# Mutating a minibinder against isopentenyl-diphosphate Delta-isomerase

The surface this binder covers on isopentenyl-diphosphate Delta-isomerase from Polyphaga consists of several strands and their neighbouring loops and helices, with hydrophobic side chains bordered by charged ones. The 67-residue minibinder meets it with a long first helix, a strand and a second helix.

Target sequence: MLSLNVRNVVKRTISRVLFSSATTSTKEAVKDPVQEASLKEKCFLVDEHDKIVGQASKKECHLVQENDYIPLHRAFSVFLFNKKGDLLLQKRSSHKLTYPDCYTNSCCSHPVANYEGEDEEEDAIGIKRAAQRRMNYELGIPKEQIPLEKLHYITRIWYKDTGNGKWGEHEIDYVLIFQDNVKIKPNSNEISAYSFVPREELDSYIPTLDGPLTPWFSII

Starting binder: QRETREERRERREERARLLQPLLYLRDLVRRILAKAEKRSKRRDGRHRVFHIEDMADFLKFLERVSQ

Structure prediction before any mutation:
Amino acid sequence: MLSLNVRNVVKRTISRVLFSSATTSTKEAVKDPVQEASLKEKCFLVDEHDKIVGQASKKECHLVQENDYIPLHRAFSVFLFNKKGDLLLQKRSSHKLTYPDCYTNSCCSHPVANYEGEDEEEDAIGIKRAAQRRMNYELGIPKEQIPLEKLHYITRIWYKDTGNGKWGEHEIDYVLIFQDNVKIKPNSNEISAYSFVPREELDSYIPTLDGPLTPWFSII
Amino acid sequence: QRETREERRERREERARLLQPLLYLRDLVRRILAKAEKRSKRRDGRHRVFHIEDMADFLKFLERVSQ
């Protein structure tokens, strides 16, 4: 039984780790060659039943076309928790094509045909491979700290957002949970900040952020 | 294929180990659903569209875990 203490509840300190960038995002976007190259990666197109029907480049999959058409493709969202149960949030870097400078959950990306076995469906193993690859690439977590059997597939969610009218998302999004203490060395091309947020402090933490949330968490 | 008795027990044990992350995720999903419903009723100009049935089913699953 939890008893209310007349002393104020001691809040855990949330350390927001920031990576210095002197460059602010501009309207005349300076094209980042690493991000430009990633636009050529081939996402898996799916129908409304999550059946693979083809492939298209990441660029094509995020372009908002006539009548708000965006090709439906597979994606994933990882929710990483440390052993204390705190959620890892990241801030997307200014270099990202979609939702630059936005805060989001631990890792969101796509399985792509450029890497072997990311379309494999049994036990969502293809998605788990893609998640391991992106957790390593974005957050610098060593792959030996991300065993595939600890990536827990929870559900799939159909999600669409027309974004800024030019770049948006239309996904069958696989939700994954991972819990362990991990070593984080973020890739500054992908991430400009991260923090571990206790469950009980999430509502008080979100208003302190110096940027908007992605549509998954957004209030926009 | 139908889930065996042993497979059912193993899934239940895995879910118990994941209880705290799943409760955290439930709280997040509750927020997302509340905002999505409000926006779909009041604004058509900015489009953030979730398939509401998928999210509602997900929330039901998460709430069963909390019992």

Nothing here is measured in a lab: structures and outcomes alike are computed. Each mutant is made from the current lead, initially the starting binder, and compared with it. All mutations are in the binder.

## H47K

With H47K, the binder is predicted to bind the target more tightly. In the binder's loop, His47 makes a backbone hydrogen bond with target Thr162, which Lys47 only grazes. Elsewhere, binder Lys35 gains contact with target Ser218, but the local contacts do not explain the gain. This mutant becomes the current lead.

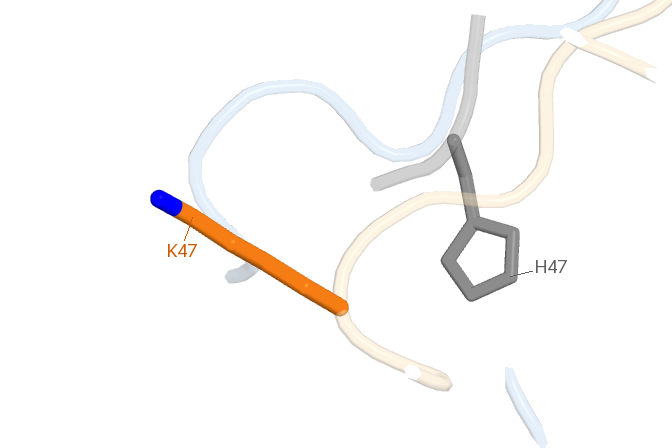
H47K, with the old binder overlaid on the new pose, the old side chain gray and the new orange; target residues, blue in close-ups, are too distant to be drawn. Here and below, any dashes link polar atoms that lie close in one sampled model; the discussion ignores those that don't recur across predictions.

## P21A and H51R

With P21A and H51R in place, predicted binding rises. In the first helix, Ala21 keeps proline's contact with target Phe81 but loses Ile177 and Gln179. On the strand, Arg51 trades a backbone hydrogen bond with target Lys160 for a bond to the backbone of target Glu48.

Removing a proline may steady the helix, but the pose shifts and neither mutation can be credited alone. Both are carried forward.

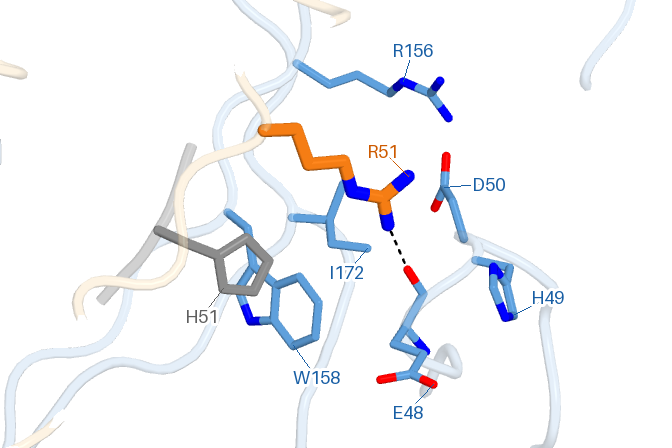
H51R, with the old binder overlaid on the new pose, near target Glu48, Arg156 and Trp158.

## V29K and F50Y

Benchmarked against the current lead, the V29K/F50Y mutant ranks far lower for predicted binding. Val29, in the first helix, skims target Ile157, whereas Lys29 reaches Ile220. On the strand, Tyr50 keeps phenylalanine's contact with target Tyr159 but exchanges Ile157 for Ile219. Both mutations bring polar groups among hydrophobic side chains, a plausible cost, and neither is kept.

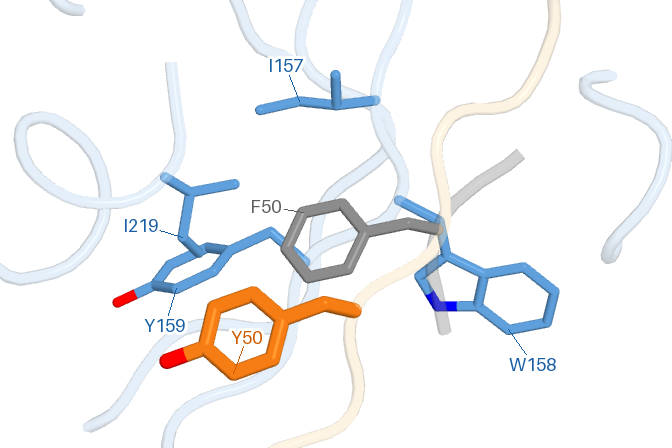
F50Y beside target Ile157, Trp158, Tyr159 and Ile219.

## R39K and M55L

With R39K and M55L, the binder is expected to bind about as tightly. Lys39, in the first helix, loses arginine's salt bridge with target Asp161 and its hydrogen bond to the Pro215 backbone. In the second helix, Leu55 gives up methionine's faint touch on target Thr155. These contacts seem dispensable here, and the lead is unchanged.

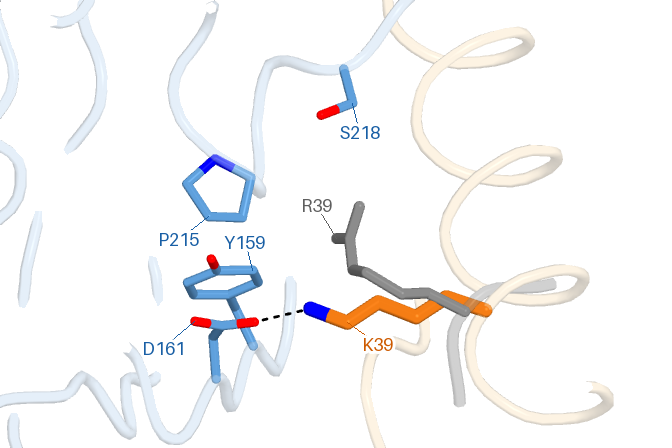
R39K near target Tyr159, Asp161, Pro215 and Ser218.

## A21K and M55Y

With A21K and M55Y in place, predicted binding falls sharply. Binder Ala21 rests against target Phe81 and Met55 lies near Thr155, but the mutant cannot be placed reliably on the target. A long, charged lysine may fit poorly beside Phe81, though the bulky tyrosine could also be responsible. Both are dropped.

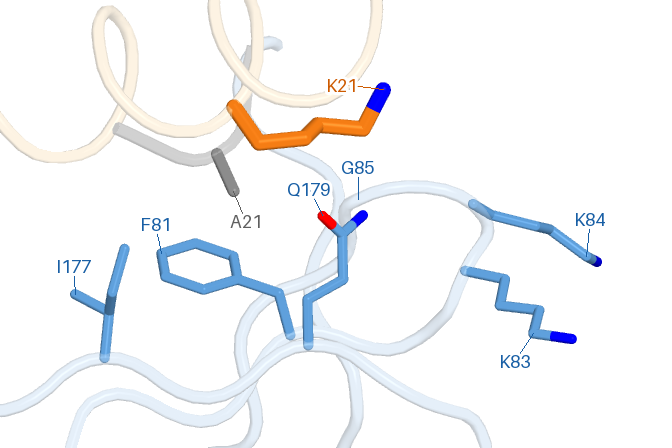
A21K near target Phe81, Lys83, Ile177 and Gln179.

## D27N

The D27N mutant ranks about level with the current lead for predicted binding. Asp27, in the first helix, forms a salt bridge with target Arg199, while neutral Asn27 finds no lasting partner. The charge pair apparently adds little, as is common where water competes. The lead keeps Asp27.

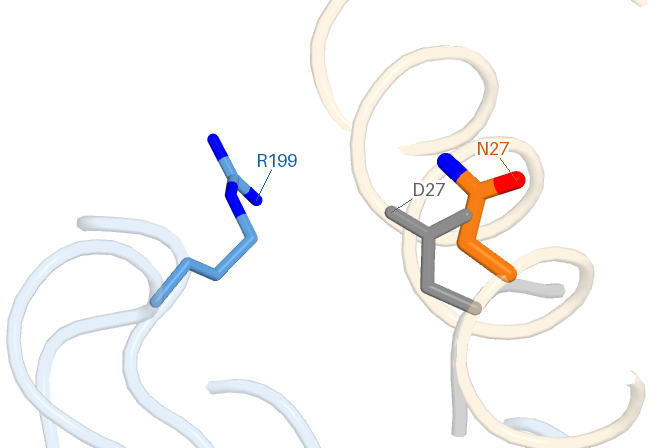
D27N beside target Arg199.

## K35V and V49Y

With K35V and V49Y, the modelled binder holds the target about as tightly. In the first helix, Val35 still lies against target Ser218, Ile219 and Ile220, but lacks lysine's hydrogen bond to the Ile220 backbone. On the strand, Tyr49 leans on target Trp158, which valine only brushes, and pairs its backbone with Lys160. Gain and loss may cancel, and the lead stands.

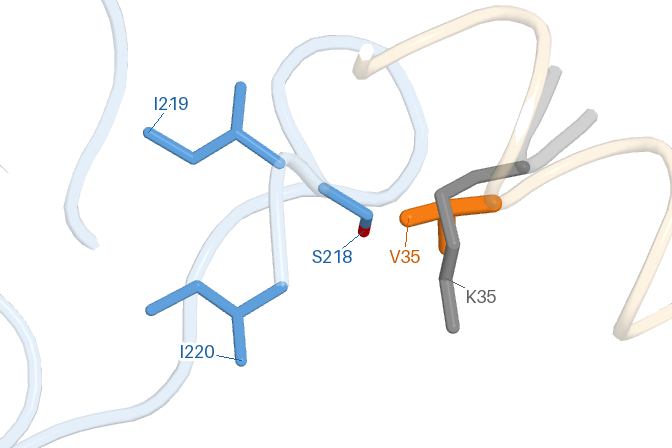
K35V beside target Ser218, Ile219 and Ile220.

## D57P and F61L

With D57P and F61L in place, computed binding rises. Both sit in the second helix. Asp57 has no stable target partner, whereas Pro57 nestles against target Tyr153 and Ile154. Phe61 just reaches target Ile154, while Leu61 settles against His152.

Proline offers a nonpolar ring and often suits the start of a helix, so the pair may seat this helix better. Both join the lead.

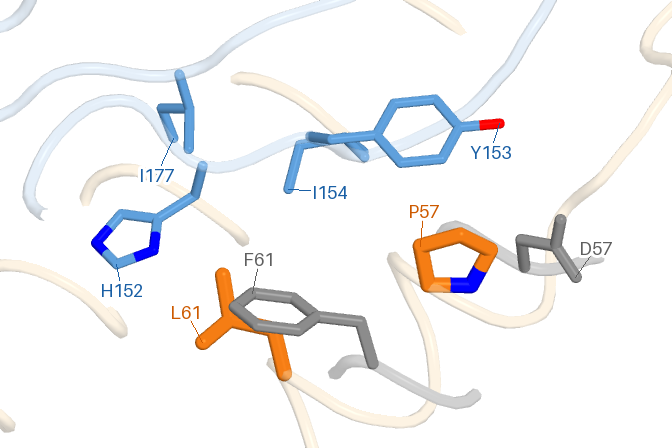
F61L and D57P, with the old binder overlaid on the new pose, near target His152, Tyr153 and Ile154.

## D54P and F58L

Against the current lead, the D54P/F58L mutant ranks lower for predicted binding. Asp54, on the strand, hydrogen-bonds to target Tyr153 and, through backbone, to Thr155. Pro54 loses both bonds, consistent with its lack of a polar side chain and backbone NH. In the second helix, Leu58 retains phenylalanine's contacts with target Ile154. That points toward the proline, without isolating it, and neither mutation is kept.

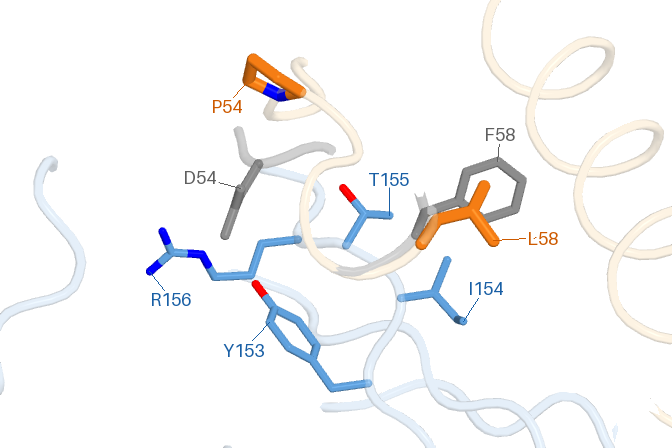
D54P and F58L beside target Tyr153, Ile154, Thr155 and Arg156.

## M55L and P57W

With M55L and P57W, the binder is predicted to bind less tightly. Like methionine, Leu55 stays marginal to the interface. Trp57 loses proline's fit against target Tyr153 and only skims Ile154. Since M55L appeared earlier in a neutral pair, the oversized tryptophan is the likelier cause. The lead is unchanged.

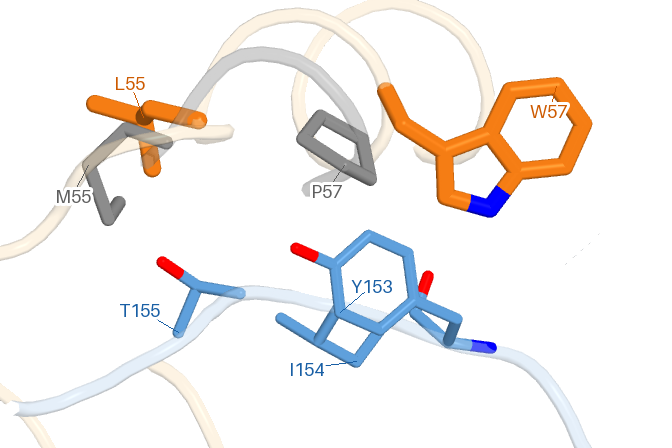
P57W and M55L near target Tyr153, Ile154 and Thr155.

## Y24W

With Y24W in place, predicted binding falls. Tyr24, in the first helix, sits among target Phe81, Leu87, Pro198 and Arg199 and hydrogen-bonds to the Val197 backbone. Trp24 reaches target Leu202 but loses Pro198 and the hydrogen bond. The site seems to suit tyrosine's size and hydroxyl, so Tyr24 stays.

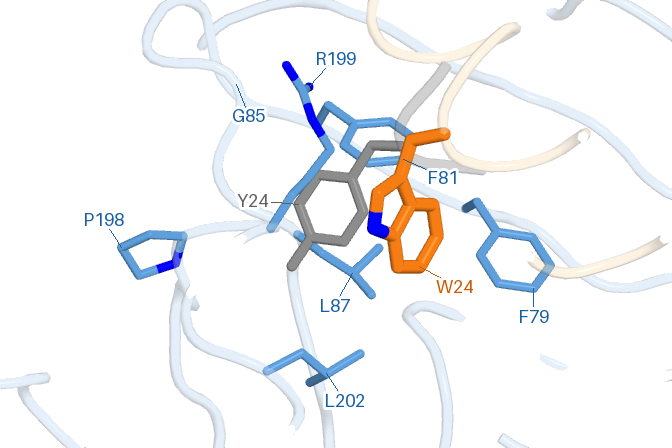
Y24W among target Phe81, Leu87, Pro198, Arg199 and Leu202.

## L28I and R48F

Compared with the current lead, the L28I/R48F mutant ranks higher for predicted binding. In the first helix, Ile28 keeps leucine's contact with target Phe217 but leaves Phe79 and Ile219. On the strand, Phe48 still lies against target Asp161, without arginine's salt bridge or its contact with Pro215.

Binder Arg39 and Arg43 now form salt bridges with Asp161. This rearrangement may explain the gain, since the mutated residues themselves lose contacts. Both mutations are carried forward.

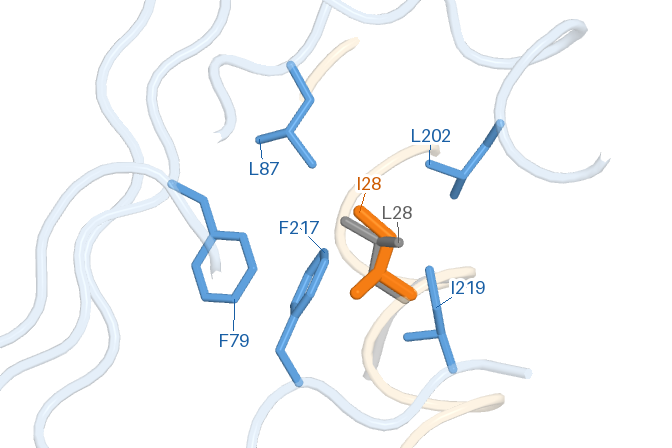
L28I near target Phe79, Phe217 and Ile219.

## G45T and I52V

With G45T and I52V, the binder is expected to bind about as tightly. In the loop, Thr45 brushes target Lys160, where glycine has no regular contact. On the strand, Val52 is as loosely associated with target Thr155, Arg156 and Ile157 as isoleucine. Both positions look peripheral, and the lead stands.

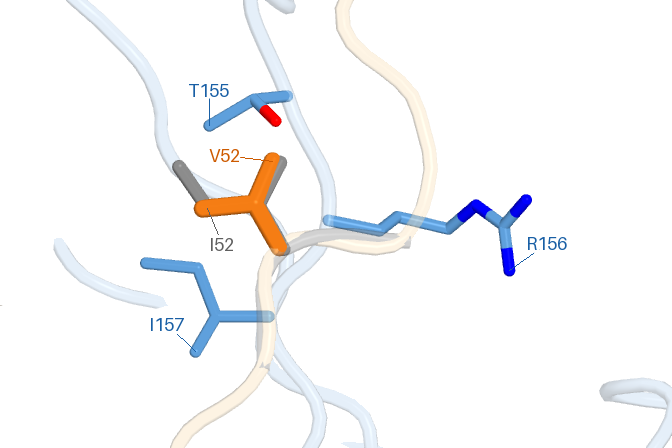
I52V near target Thr155, Arg156 and Ile157.

## L23E and E53F

With L23E and E53F in place, predicted binding stays about level. Position 23, in the first helix, hardly meets target Arg199 as either residue. On the strand, Phe53 keeps glutamate's backbone bond with target Arg156 and its contacts with Arg156 and Trp158, adding Ile172. The backbone may matter more than the side chain here. Neither mutation is adopted.

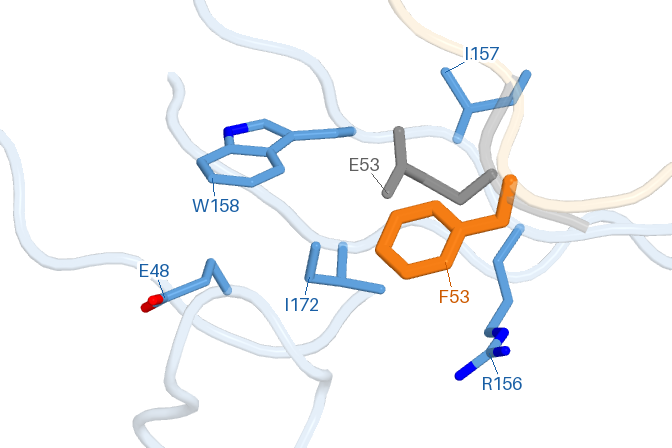
E53F beside target Arg156, Trp158 and Ile172.

## L22R and F58H

Set against the current lead, the L22R/F58H mutant ranks far lower for predicted binding. Leu22, in the first helix, touches target Ile154 and Ile177, while Arg22 keeps only Ile177. His58 loses phenylalanine's packing and backbone bond with Ile154, and binder Pro57 also comes away. Polar side chains seem to disrupt this hydrophobic cluster, and both are dropped.

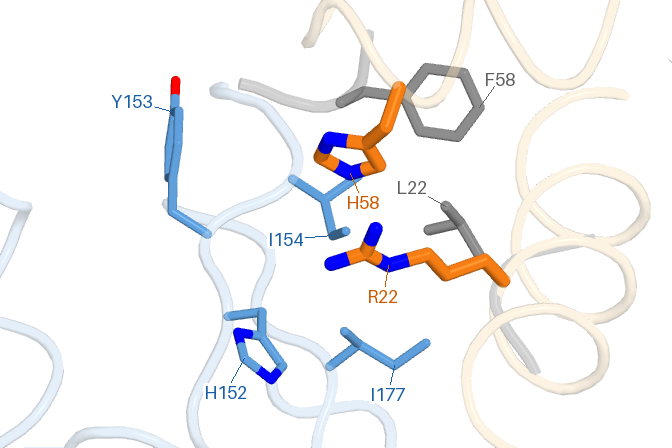
L22R and F58H near target His152, Tyr153, Ile154 and Ile177.

## I52V

With I52V alone, the modelled binder holds the target about as tightly. Valine again keeps isoleucine's light touch on target Thr155, Arg156 and Ile157, so the missing methyl group appears unimportant. The lead keeps Ile52.

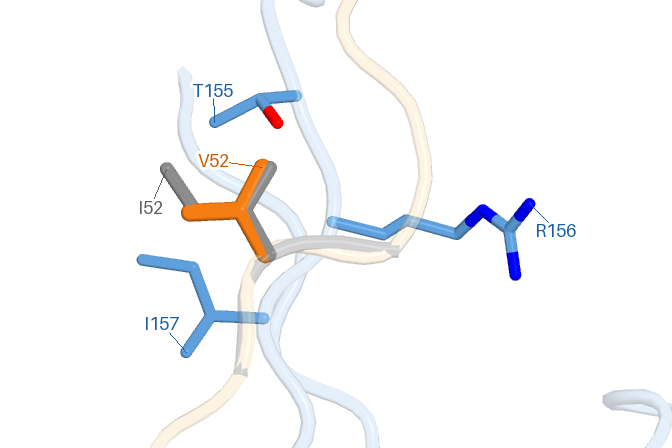
I52V beside target Thr155, Arg156 and Ile157.

## F58H

With only F58H in place, predicted binding falls. His58 this time retains phenylalanine's packing and backbone bond with target Ile154, but binder Leu22 loses touch with that residue. The smaller, more polar ring probably covers Ile154 less well, and the steeper fall in the double mutant suggests that L22R adds its own cost. Phe58 stays.

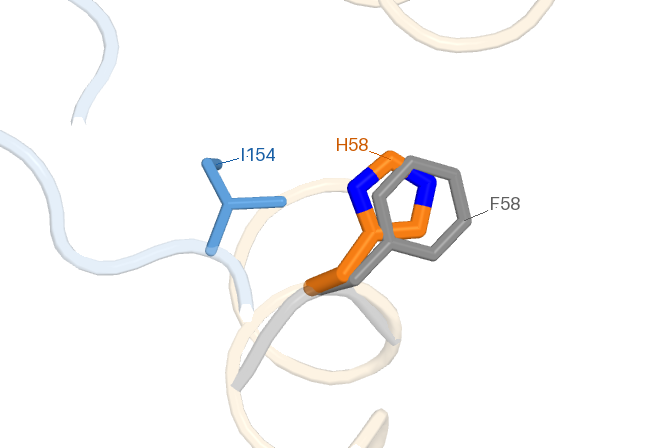
F58H beside target Ile154.

## What the predictions favor against this target

The best design carries P21A, L28I, H47K, R48F, H51R, D57P and F61L. Its predicted binding is far better than the starting binder's, and its interface is modelled with confidence.

Final binder: QRETREERRERREERARLLQALLYLRDIVRRILAKAEKRSKRRDGRKFVFRIEDMAPFLKLLERVSQ

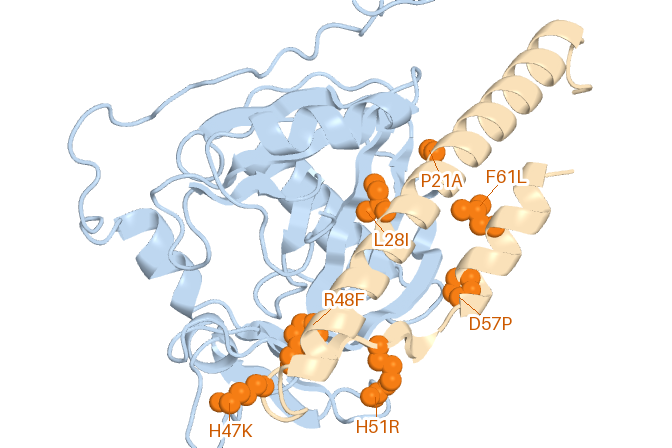
The final complex, with the target pale blue, the binder pale orange and side chains that differ from the start as orange spheres.

The predictions favor a hydrophobic face on the binder's first helix. A small Ala21 meets target Phe81, Leu22 and Leu25 cover Ile154 and Ile177, and Ile28 and Ile32 meet Phe217. Binder Tyr24 combines aromatic packing with a hydrogen bond to the target's Val197 backbone.

They also favor a binder strand that pairs with target Arg156, Trp158 and Lys160 through the backbone of positions 53, 51 and 49. Along it, binder Phe50 covers target Ile157 and Tyr159, and a polar Asp54 bonds to Tyr153. In the second helix, nonpolar Pro57, Phe58 and Leu61 cover the target from His152 to Ile154.

Binder positions 23, 27, 45 and 52 look tolerant of the changes tried, and single salt bridges seem to count for little. The clearest things to avoid are tryptophan at 24 and histidine at 58. Evidence from paired mutations also argues against positive charge at 21, 22 or 29, tyrosine at 50 or 55, proline at 54 and a bulky ring at 57.